The target was bacterial thioredoxin 1.

Target sequence: MNDSYAPVEPSRSEVDSLSGPTLIEFGAPWCGICKMAQPLLAKALAEVPPLRHLKIEDASGRPLGRSFGIKLWPTLIFMRDGKELARLVRPDSADAIRRELGELLHAARR

Starting nanobody, numbered sequentially along the chain: EVKLVESGGGLVQPGGSLRLSCAASGFTLRIIAMAWYRQTPGKQRDLVADITDGGSTNYGDSVKGRFTISRDNTKNTVYLQMNSLKPEDTAVYYCTAGVERRRGGYYGASSWGQGTQVTVSS

Here is the predicted structure of the unmutated complex.
């Protein structure tokens, strides 16, 4: 079962207060590029230890996406302890996603 | 699986009031936030109001000052008090939720409610 984009978002301060590694996915269920990215993301997530994943529906005027400067969908934000470490805009490779997930999780072990 | 049931819609004249309710049930994890959206035919759903389990609220610009969202945490029910209704408020109103998943994940509920029609007409 695929998890749905959340149409109600947390605040930026709530996101920034999360400890440890977090993947934030911004997109929309009607977005064609977002749909094409889903199997890539699913493959990458299956290849790493589990981590916190926030699946956020974005739109013009929504504050969370604006606070991260989101302009294109999908965008993946790789965060730890309230700090963005990396992002991927419109990823087209599962390997690129897996590599960033690995970097995020490797930082957690330090 | 989360079930969402909207109620309280109807036909009302301009300047009138309605109160919508949305009850959530069937969940095994915590509901973090609930929201009202509305949709007119041929358009995407627009956010009307949302409220978190901590009580923070947000409103669409066109409804600020006229609509009030509230939540009964003991029953996982959200209400939308709609005052000073205008013809442009005519829409199907939907309830939805954001839910916590294991490891602190955050996703949308698997389905929306069925919607409740609000019609503002003289």
């Amino acid at each position: 079962m695929n998890d749905s984009y959340a149409p109600v978002e947390p605040s930026r301060s709530e996101v920034d207060s999360l400890s440890g590694p977090t993947l934030i996915e911004f997109g929309a269920p009607w977005c064609g590029i977002c749909k094409m990215a889903q199997p890539l993301l699913a493959k990458a997530l299956a290849e790493v230890p589990p981590l916190r994943h926030l699946k956020i529906e974005d739109a013009s005027g929504r504050p969370l996406g604006r606070s991260f400067g989101i302009k294109l969908w999908p965008t993946l934000i790789f965060m730890r302890d309230g700090k963005e470490l990396a992002r991927l805009v419109r990823p087209d490779s599962a390997d690129a996603i897996r590599r960033e997930l690995g970097e995020l999780l490797h930082a957690a072990r330090r | 699986e989360v079930k969402l049931v909207e109620s309280g819609g109807g036909l009302v004249q301009p300047g009138g009031s309605l109160r919508l309710s949305c009850a959530a049930s069937g969940f095994t994890l915590r509901i973090i936030a609930m929201a009202w959206y509305r949709q007119t035919p041929g358009k995407q759903r627009d956010l009307v109001a949302d409220i978190t389990d901590g009580g923070s609220t947000n409103y669409g610009d066109s409804v600020k000052g006229r609509f009030t969202i509230s939540r009964d945490n003991t029953k996982n029910t959200v209400y939308l008090q709609m005052n000073s209704l205008k013809p442009e408020d005519t829409a199907v109103y939907y309830c939805t939720a954001g839910v916590e998943r294991r490891r602190g994940g955050y996703y949308g509920a698997s389905s929306w409610g069925q919607g409740t029609q609000v019609t503002v007409s003289s």

All structures and binding outcomes here were computed by a model, and none was measured.

## Mutant 1: G105N

G105, in the nanobody's CDR3, only grazed target strand residues R52, H53 and L54. Replacing it with asparagine was predicted to be strongly deleterious. No reliable binding pose emerged, possibly because a side chain here crowded the target strand.

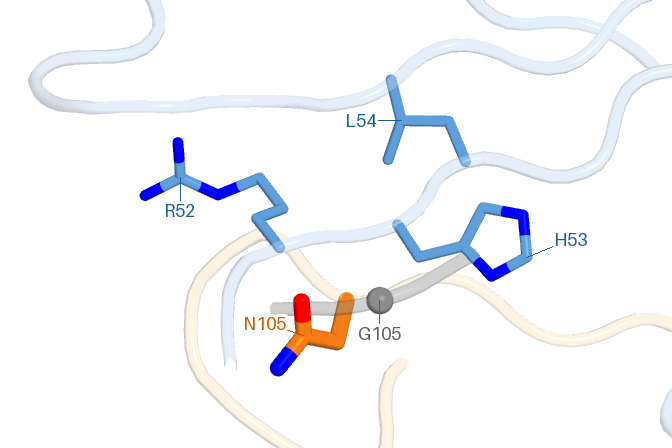
G105N overlaid on the earlier pose beside target R52, H53 and L54, with the old side chain gray, the new one orange and target residues blue. Here and below, any dashes link polar atoms that lie close in one sampled model; the text counts only contacts that most of the models share.

## Mutant 2: Y106L

Y106 in CDR3 lay against target A6, V8, P10, L54 and I56. It also hydrogen-bonded to the backbone of V8 and paired main chain to main chain with H53 and K55. Leucine was predicted to weaken binding greatly. The complex became uncertain, suggesting that this largely hydrophobic patch needed a broad ring, a side-chain hydrogen-bond donor, or both.

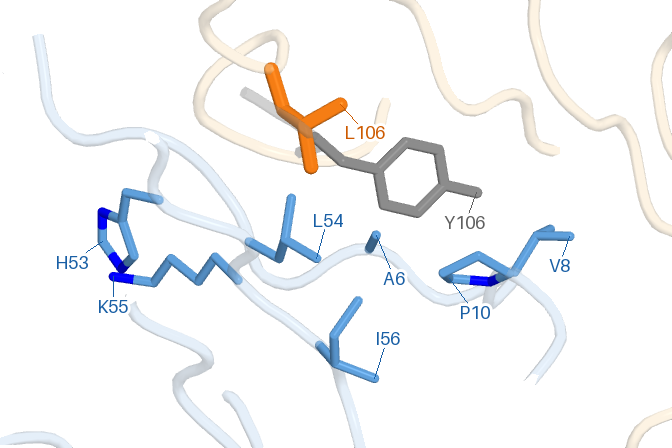
Y106L overlaid on the earlier pose among target A6, V8, P10, L54 and I56.

## Mutant 3: G105E

This edit put glutamate at the CDR3 glycine bordering target R52, H53 and L54. It was predicted to be severely damaging. The model could not place the nanobody with confidence, so any attraction to target R52 apparently failed to offset the loss of glycine.

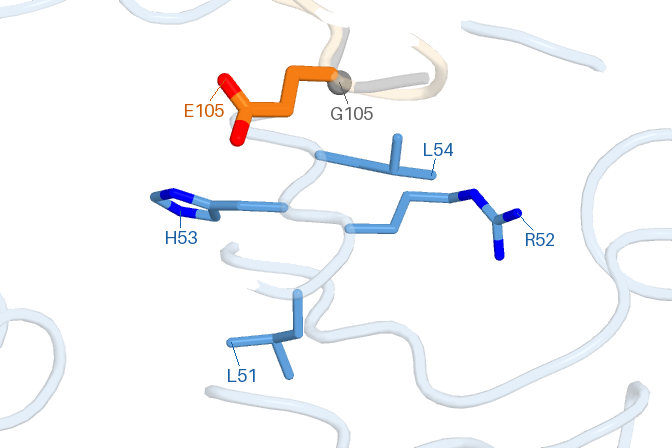
G105E near target L51, R52, H53 and L54.

## Mutant 4: A35Y

A35 in CDR1 rested against target V8. Tyrosine here was predicted to be highly deleterious and left no dependable pose. A large ring probably could not fit where a methyl group already met the target.

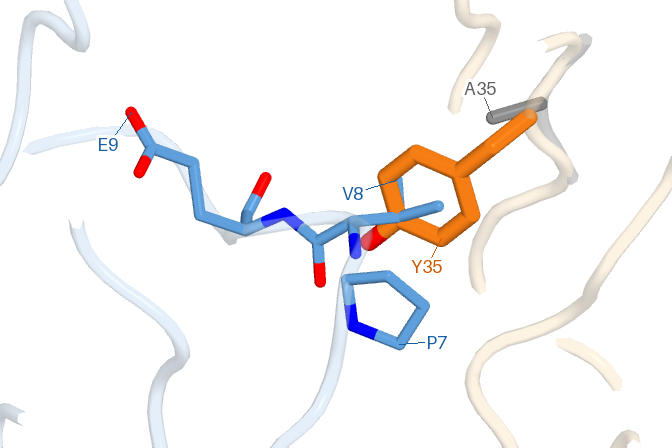
A35Y superposed on the earlier pose beside target P7, V8 and E9.

## Mutant 5: G105L

Leucine brought a hydrophobic side chain to CDR3 position 105, where glycine had brushed target R52, H53 and L54. The edit was predicted to weaken binding sharply, and the interface was unresolved. With polar, charged and nonpolar replacements faring alike, size or backbone geometry seemed the likelier constraint.

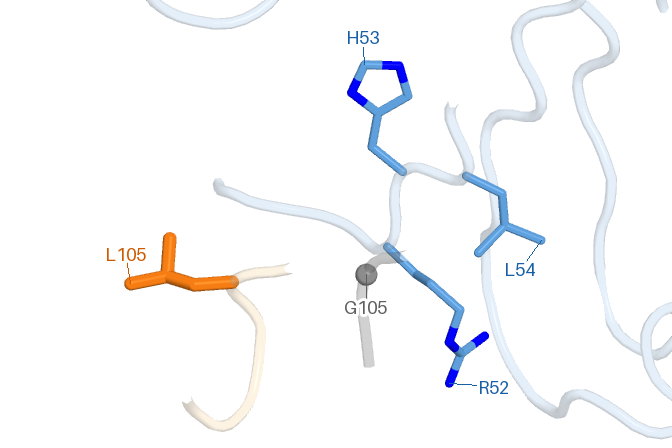
G105L overlaid on the earlier pose near target R52, H53 and L54.

## Mutant 6: T96W

T96, at the base of CDR3, sat against target P7. The change to tryptophan was predicted to be very damaging. No convincing complex formed, plausibly because the indole occupied space needed by the proline.

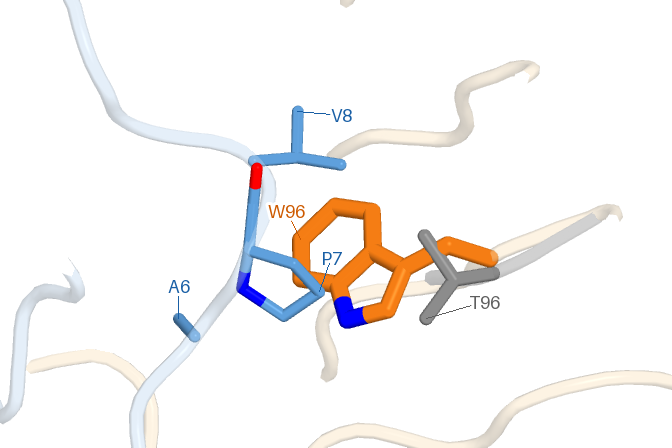
T96W superposed on the earlier pose beside target A6, P7 and V8.

## Mutant 7: T96E

The same threonine, in contact with target P7, became glutamate. This was predicted to be strongly deleterious, with no trustworthy pose. A longer, charged side chain was probably costly to bury against a nonpolar proline ring.

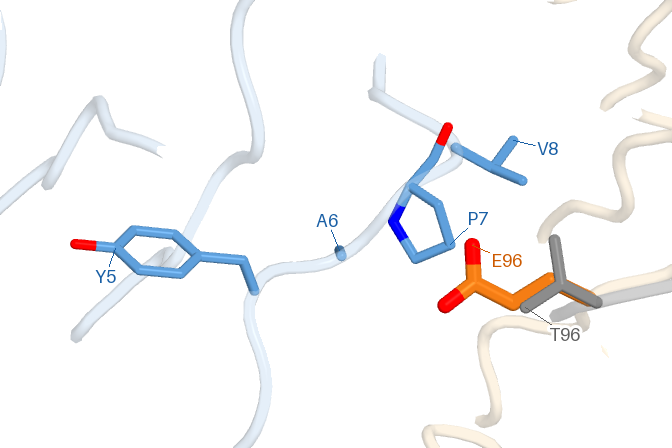
T96E overlaid on the earlier pose near target Y5, A6, P7 and V8.

## Mutant 8: G98S/G108S

Two CDR3 glycines became serine: G98, which lightly touched target V8, and G108, whose backbone hydrogen-bonded to that of target S4. Together the edits were predicted to weaken binding greatly. The binding mode was uncertain. Either serine might have distorted the loop, but their effects could not be separated.

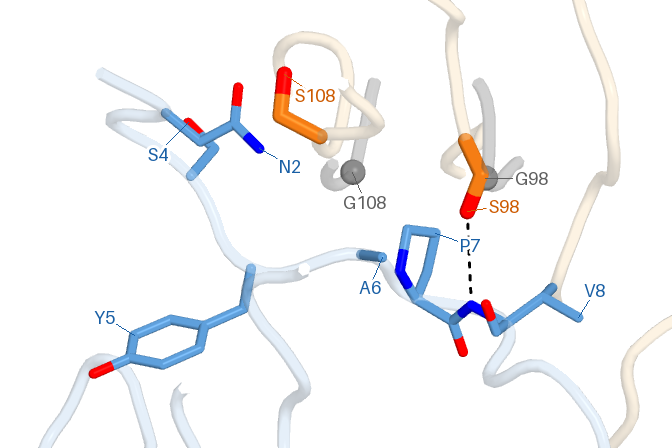
G98S/G108S with target S4, Y5, A6, P7 and V8.

## Mutant 9: Y107P

Y107 in CDR3 contacted target D3, H53 and K55, and hydrogen-bonded to both the backbone and side chain of H53. Proline was predicted to be severely damaging and gave no reliable complex. It removed the aromatic ring and the backbone NH, and may also have bent the segment that paired with the target strand.

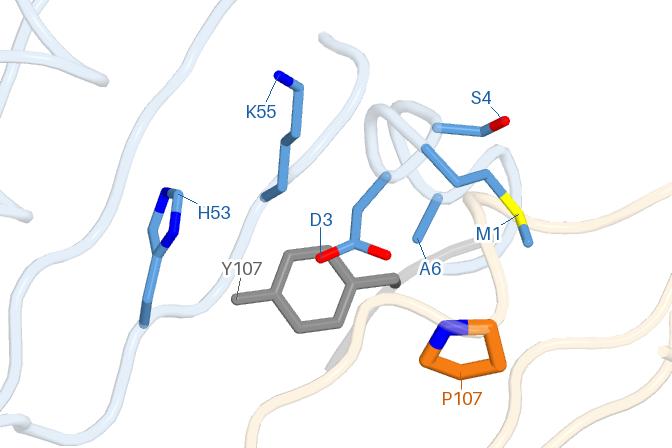
Y107P superposed on the earlier pose near target D3, S4, H53 and K55.

## Mutant 10: G104I

G104 in CDR3 made only glancing contact with target R52 and L54. Isoleucine was predicted to be highly deleterious, so the starting sequence remained the working design. The nanobody found no well-defined position, perhaps because a β-branched residue restricted the shape of the loop.

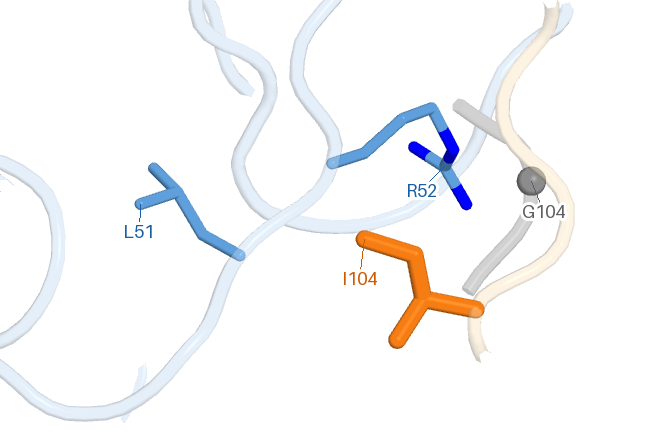
G104I overlaid on the earlier pose beside target L51 and R52.

## Mutant 11: R102S/Y106W

Both edits lay in CDR3. R102 had no persistent target contact, whereas Y106 covered target A6, V8, P10, L54 and I56. The pair was predicted to be beneficial and was carried forward as the working design.

S102 likewise made no lasting contact. W106 retained the hydrogen bonds to the backbones of target V8, H53 and K55, and its packing now included E9 in place of A6. Elsewhere, nanobody T52 and S56 gained hydrogen bonds to target E14, and nanobody R103 gained one to the backbone of target P50. Nanobody Y107 lost its bond to the backbone of target H53. The larger indole may have filled the patch better while still donating a hydrogen bond, although neither edit was tested alone.

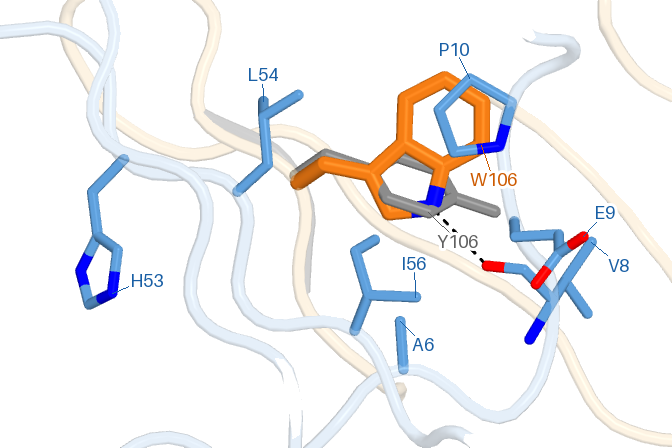
Y106W among target A6, V8, E9, P10, H53, L54 and I56.

## Mutant 12: G105A

In the new working design, G105 still skimmed target R52, H53 and L54. Alanine was predicted to weaken binding drastically, and no credible pose remained. Since only a methyl group had been added, the site seemed to need either glycine's small size or its backbone freedom.

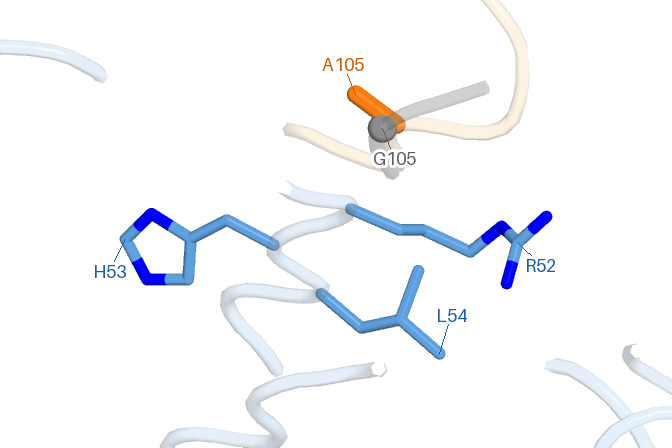
G105A beside target R52, H53 and L54.

## Mutant 13: A33L/G105S

A33 in CDR1 leaned on target V8, while G105 lay alongside target R52, H53 and L54. Changing them to leucine and serine was predicted to be very damaging. The contacts could not be resolved. Losing G105 might have been enough, given the single edits there, so the effect of A33L stayed unknown.

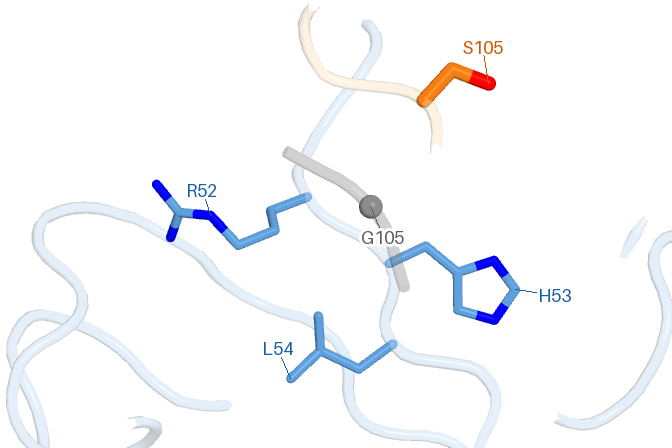
G105S overlaid on the earlier pose near target R52, H53 and L54.

## Mutant 14: D50Y/G108Y

Tyrosines replaced D50 in CDR2, which abutted target V8, and G108 in CDR3, which shared a backbone hydrogen bond with target S4. The combination was predicted to be strongly deleterious, leaving the pose in doubt. Either ring could have crowded the target's N-terminal segment.

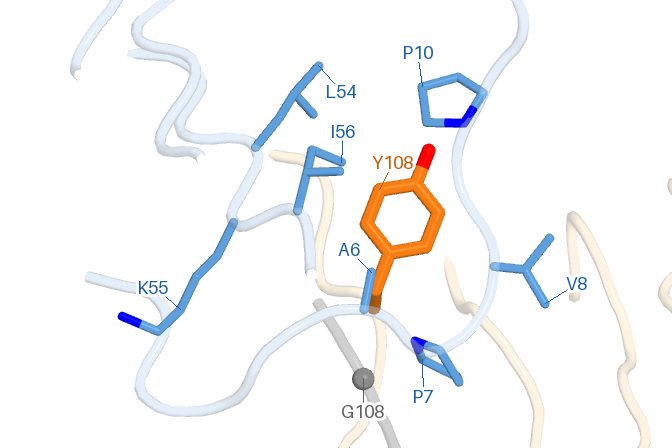
G108Y with target A6, P7, V8, P10, L54, K55 and I56.

## Mutant 15: T96D

Aspartate replaced the CDR3 threonine that met target P7. It was predicted to weaken binding greatly, and no dependable complex was obtained. Because aspartate is close to threonine in size, charge or shape probably mattered here as well as bulk.

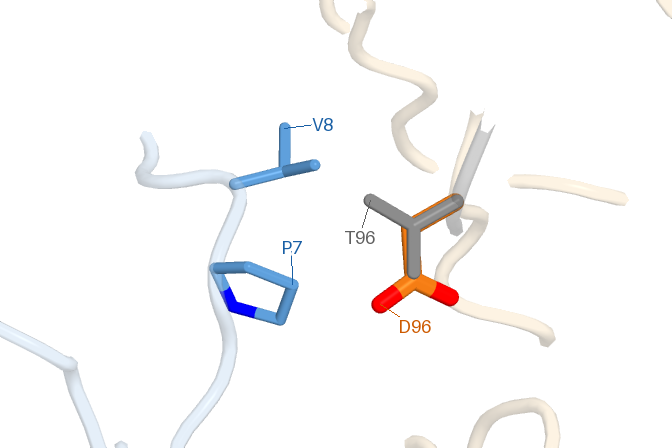
T96D superposed on the earlier pose beside target P7 and V8.

## Mutant 16: G98A

G98 in CDR3 only just reached target V8. Alanine was predicted to be advantageous, and the edit joined R102S/Y106W in the working design. A98 lightly touched target A6 as well as V8, while nanobody R103 lost its hydrogen bond to the backbone of target P50. These contacts did not clearly explain the gain. The methyl group may have filled a small gap or steadied the loop.

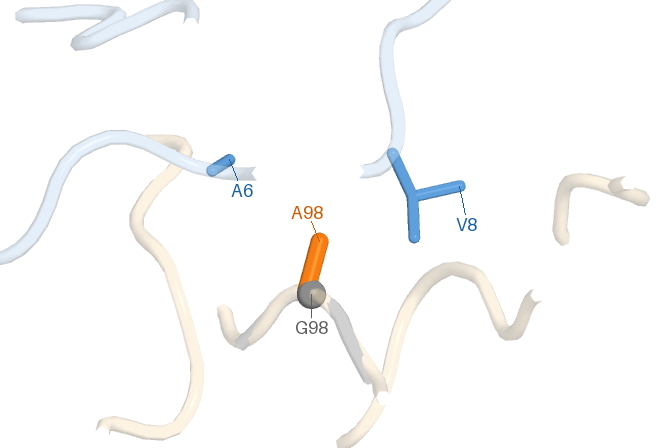
G98A beside target A6 and V8.

## Mutant 17: G104L/G105S

These adjacent CDR3 glycines both grazed target R52 and L54, and G105 also brushed H53. Exchanging them for leucine and serine was predicted to be severely damaging. No clear binding mode survived, consistent with a loop that needed glycines to approach the strand.

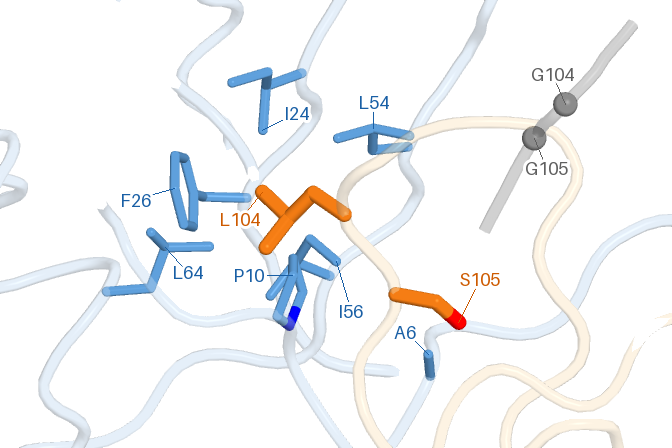
G104L/G105S overlaid on the earlier pose with target A6, P10, I24, F26, L54, I56 and L64.

## Mutant 18: G55K/T96V

G55 in CDR2 made marginal contact with target helix residue E14, and T96 sat against target P7. Substituting lysine and valine was predicted to be deleterious, though less so than the other edits at position 96. K55 had no consistent partner. V96 still met target P7, but nanobody framework residue W112 no longer did. That lost packing may have contributed, although neither edit could be singled out.

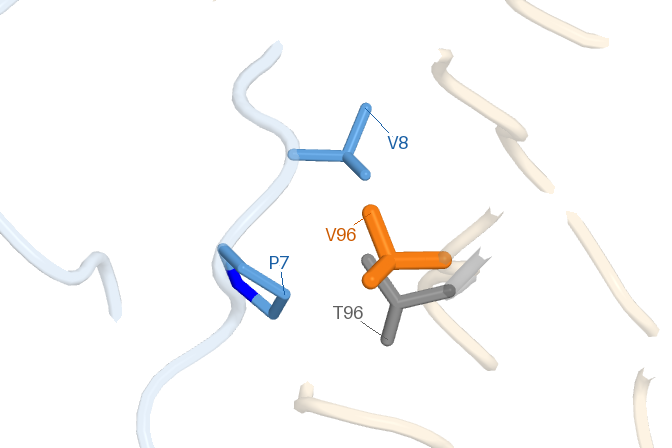
T96V beside target P7 and V8.

## Mutant 19: A33M

Methionine replaced CDR1 residue A33, which rested on target V8. The edit was predicted to weaken binding sharply and was not kept. The model gave no reliable pose, suggesting too little room beside V8 for a long side chain, even a flexible one.

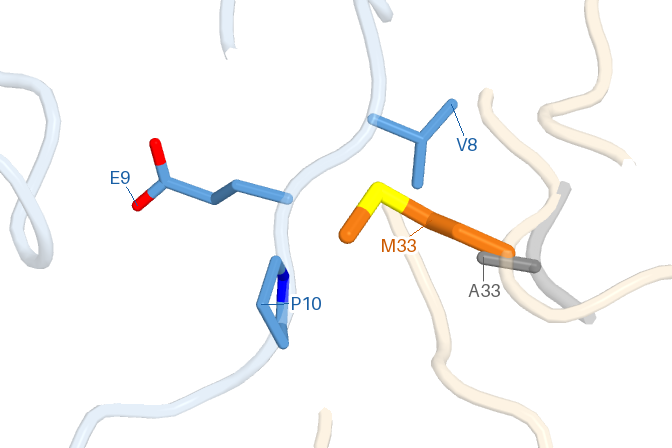
A33M superposed on the earlier pose near target V8, E9 and P10.

## Final design

The best of the series carried G98A/R102S/Y106W. It was predicted to bind far better than the starting nanobody, with moderate confidence in the modelled interface.

Final sequence: EVKLVESGGGLVQPGGSLRLSCAASGFTLRIIAMAWYRQTPGKQRDLVADITDGGSTNYGDSVKGRFTISRDNTKNTVYLQMNSLKPEDTAVYYCTAAVERSRGGWYGASSWGQGTQVTVSS

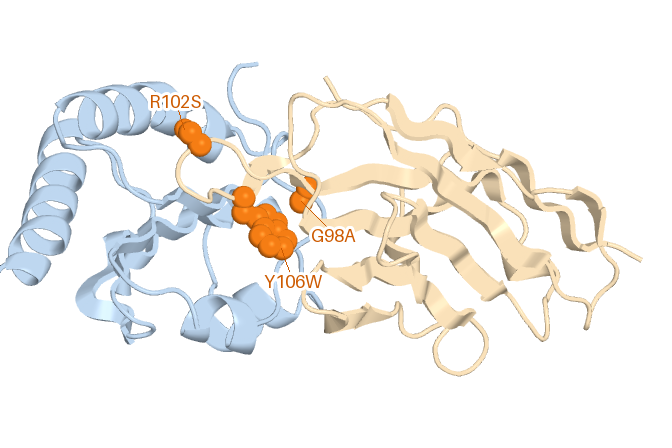
The whole final complex, with the target pale blue, the nanobody pale orange and the side chains that differ from the start as orange spheres.

## What the target wanted

The predictions favored a CDR3 that bridged the target's N-terminal segment and its R52–I56 strand. Nanobody position 106 was central and suited a large aromatic hydrogen-bond donor: tryptophan, tested only alongside R102S, ranked best, and leucine fell far below tyrosine. Next to it, the predictions favored Y107 over proline and glycine at 104 and especially 105, where even alanine was damaging.

Target V8 was best surrounded by the compact nanobody residues A33, A35 and D50, with alanine preferred to glycine at 98. Target P7 was held by nanobody Y37, W112 and the small, uncharged T96. Polar contacts completed the modelled interface: nanobody R101 formed a salt bridge with target D3, and hydrogen bonds ran from Y37 to target R62, from T52 and S56 to target E14, and from G108 and S110 to target S4.

The predictions argued against bulk at nanobody positions 33, 35 and 96, negative charge at 96, and replacing the glycines at 104 and 105. Edits at 50, 55 and 108 also fared poorly, but only as parts of pairs, so the preferences there remained less certain.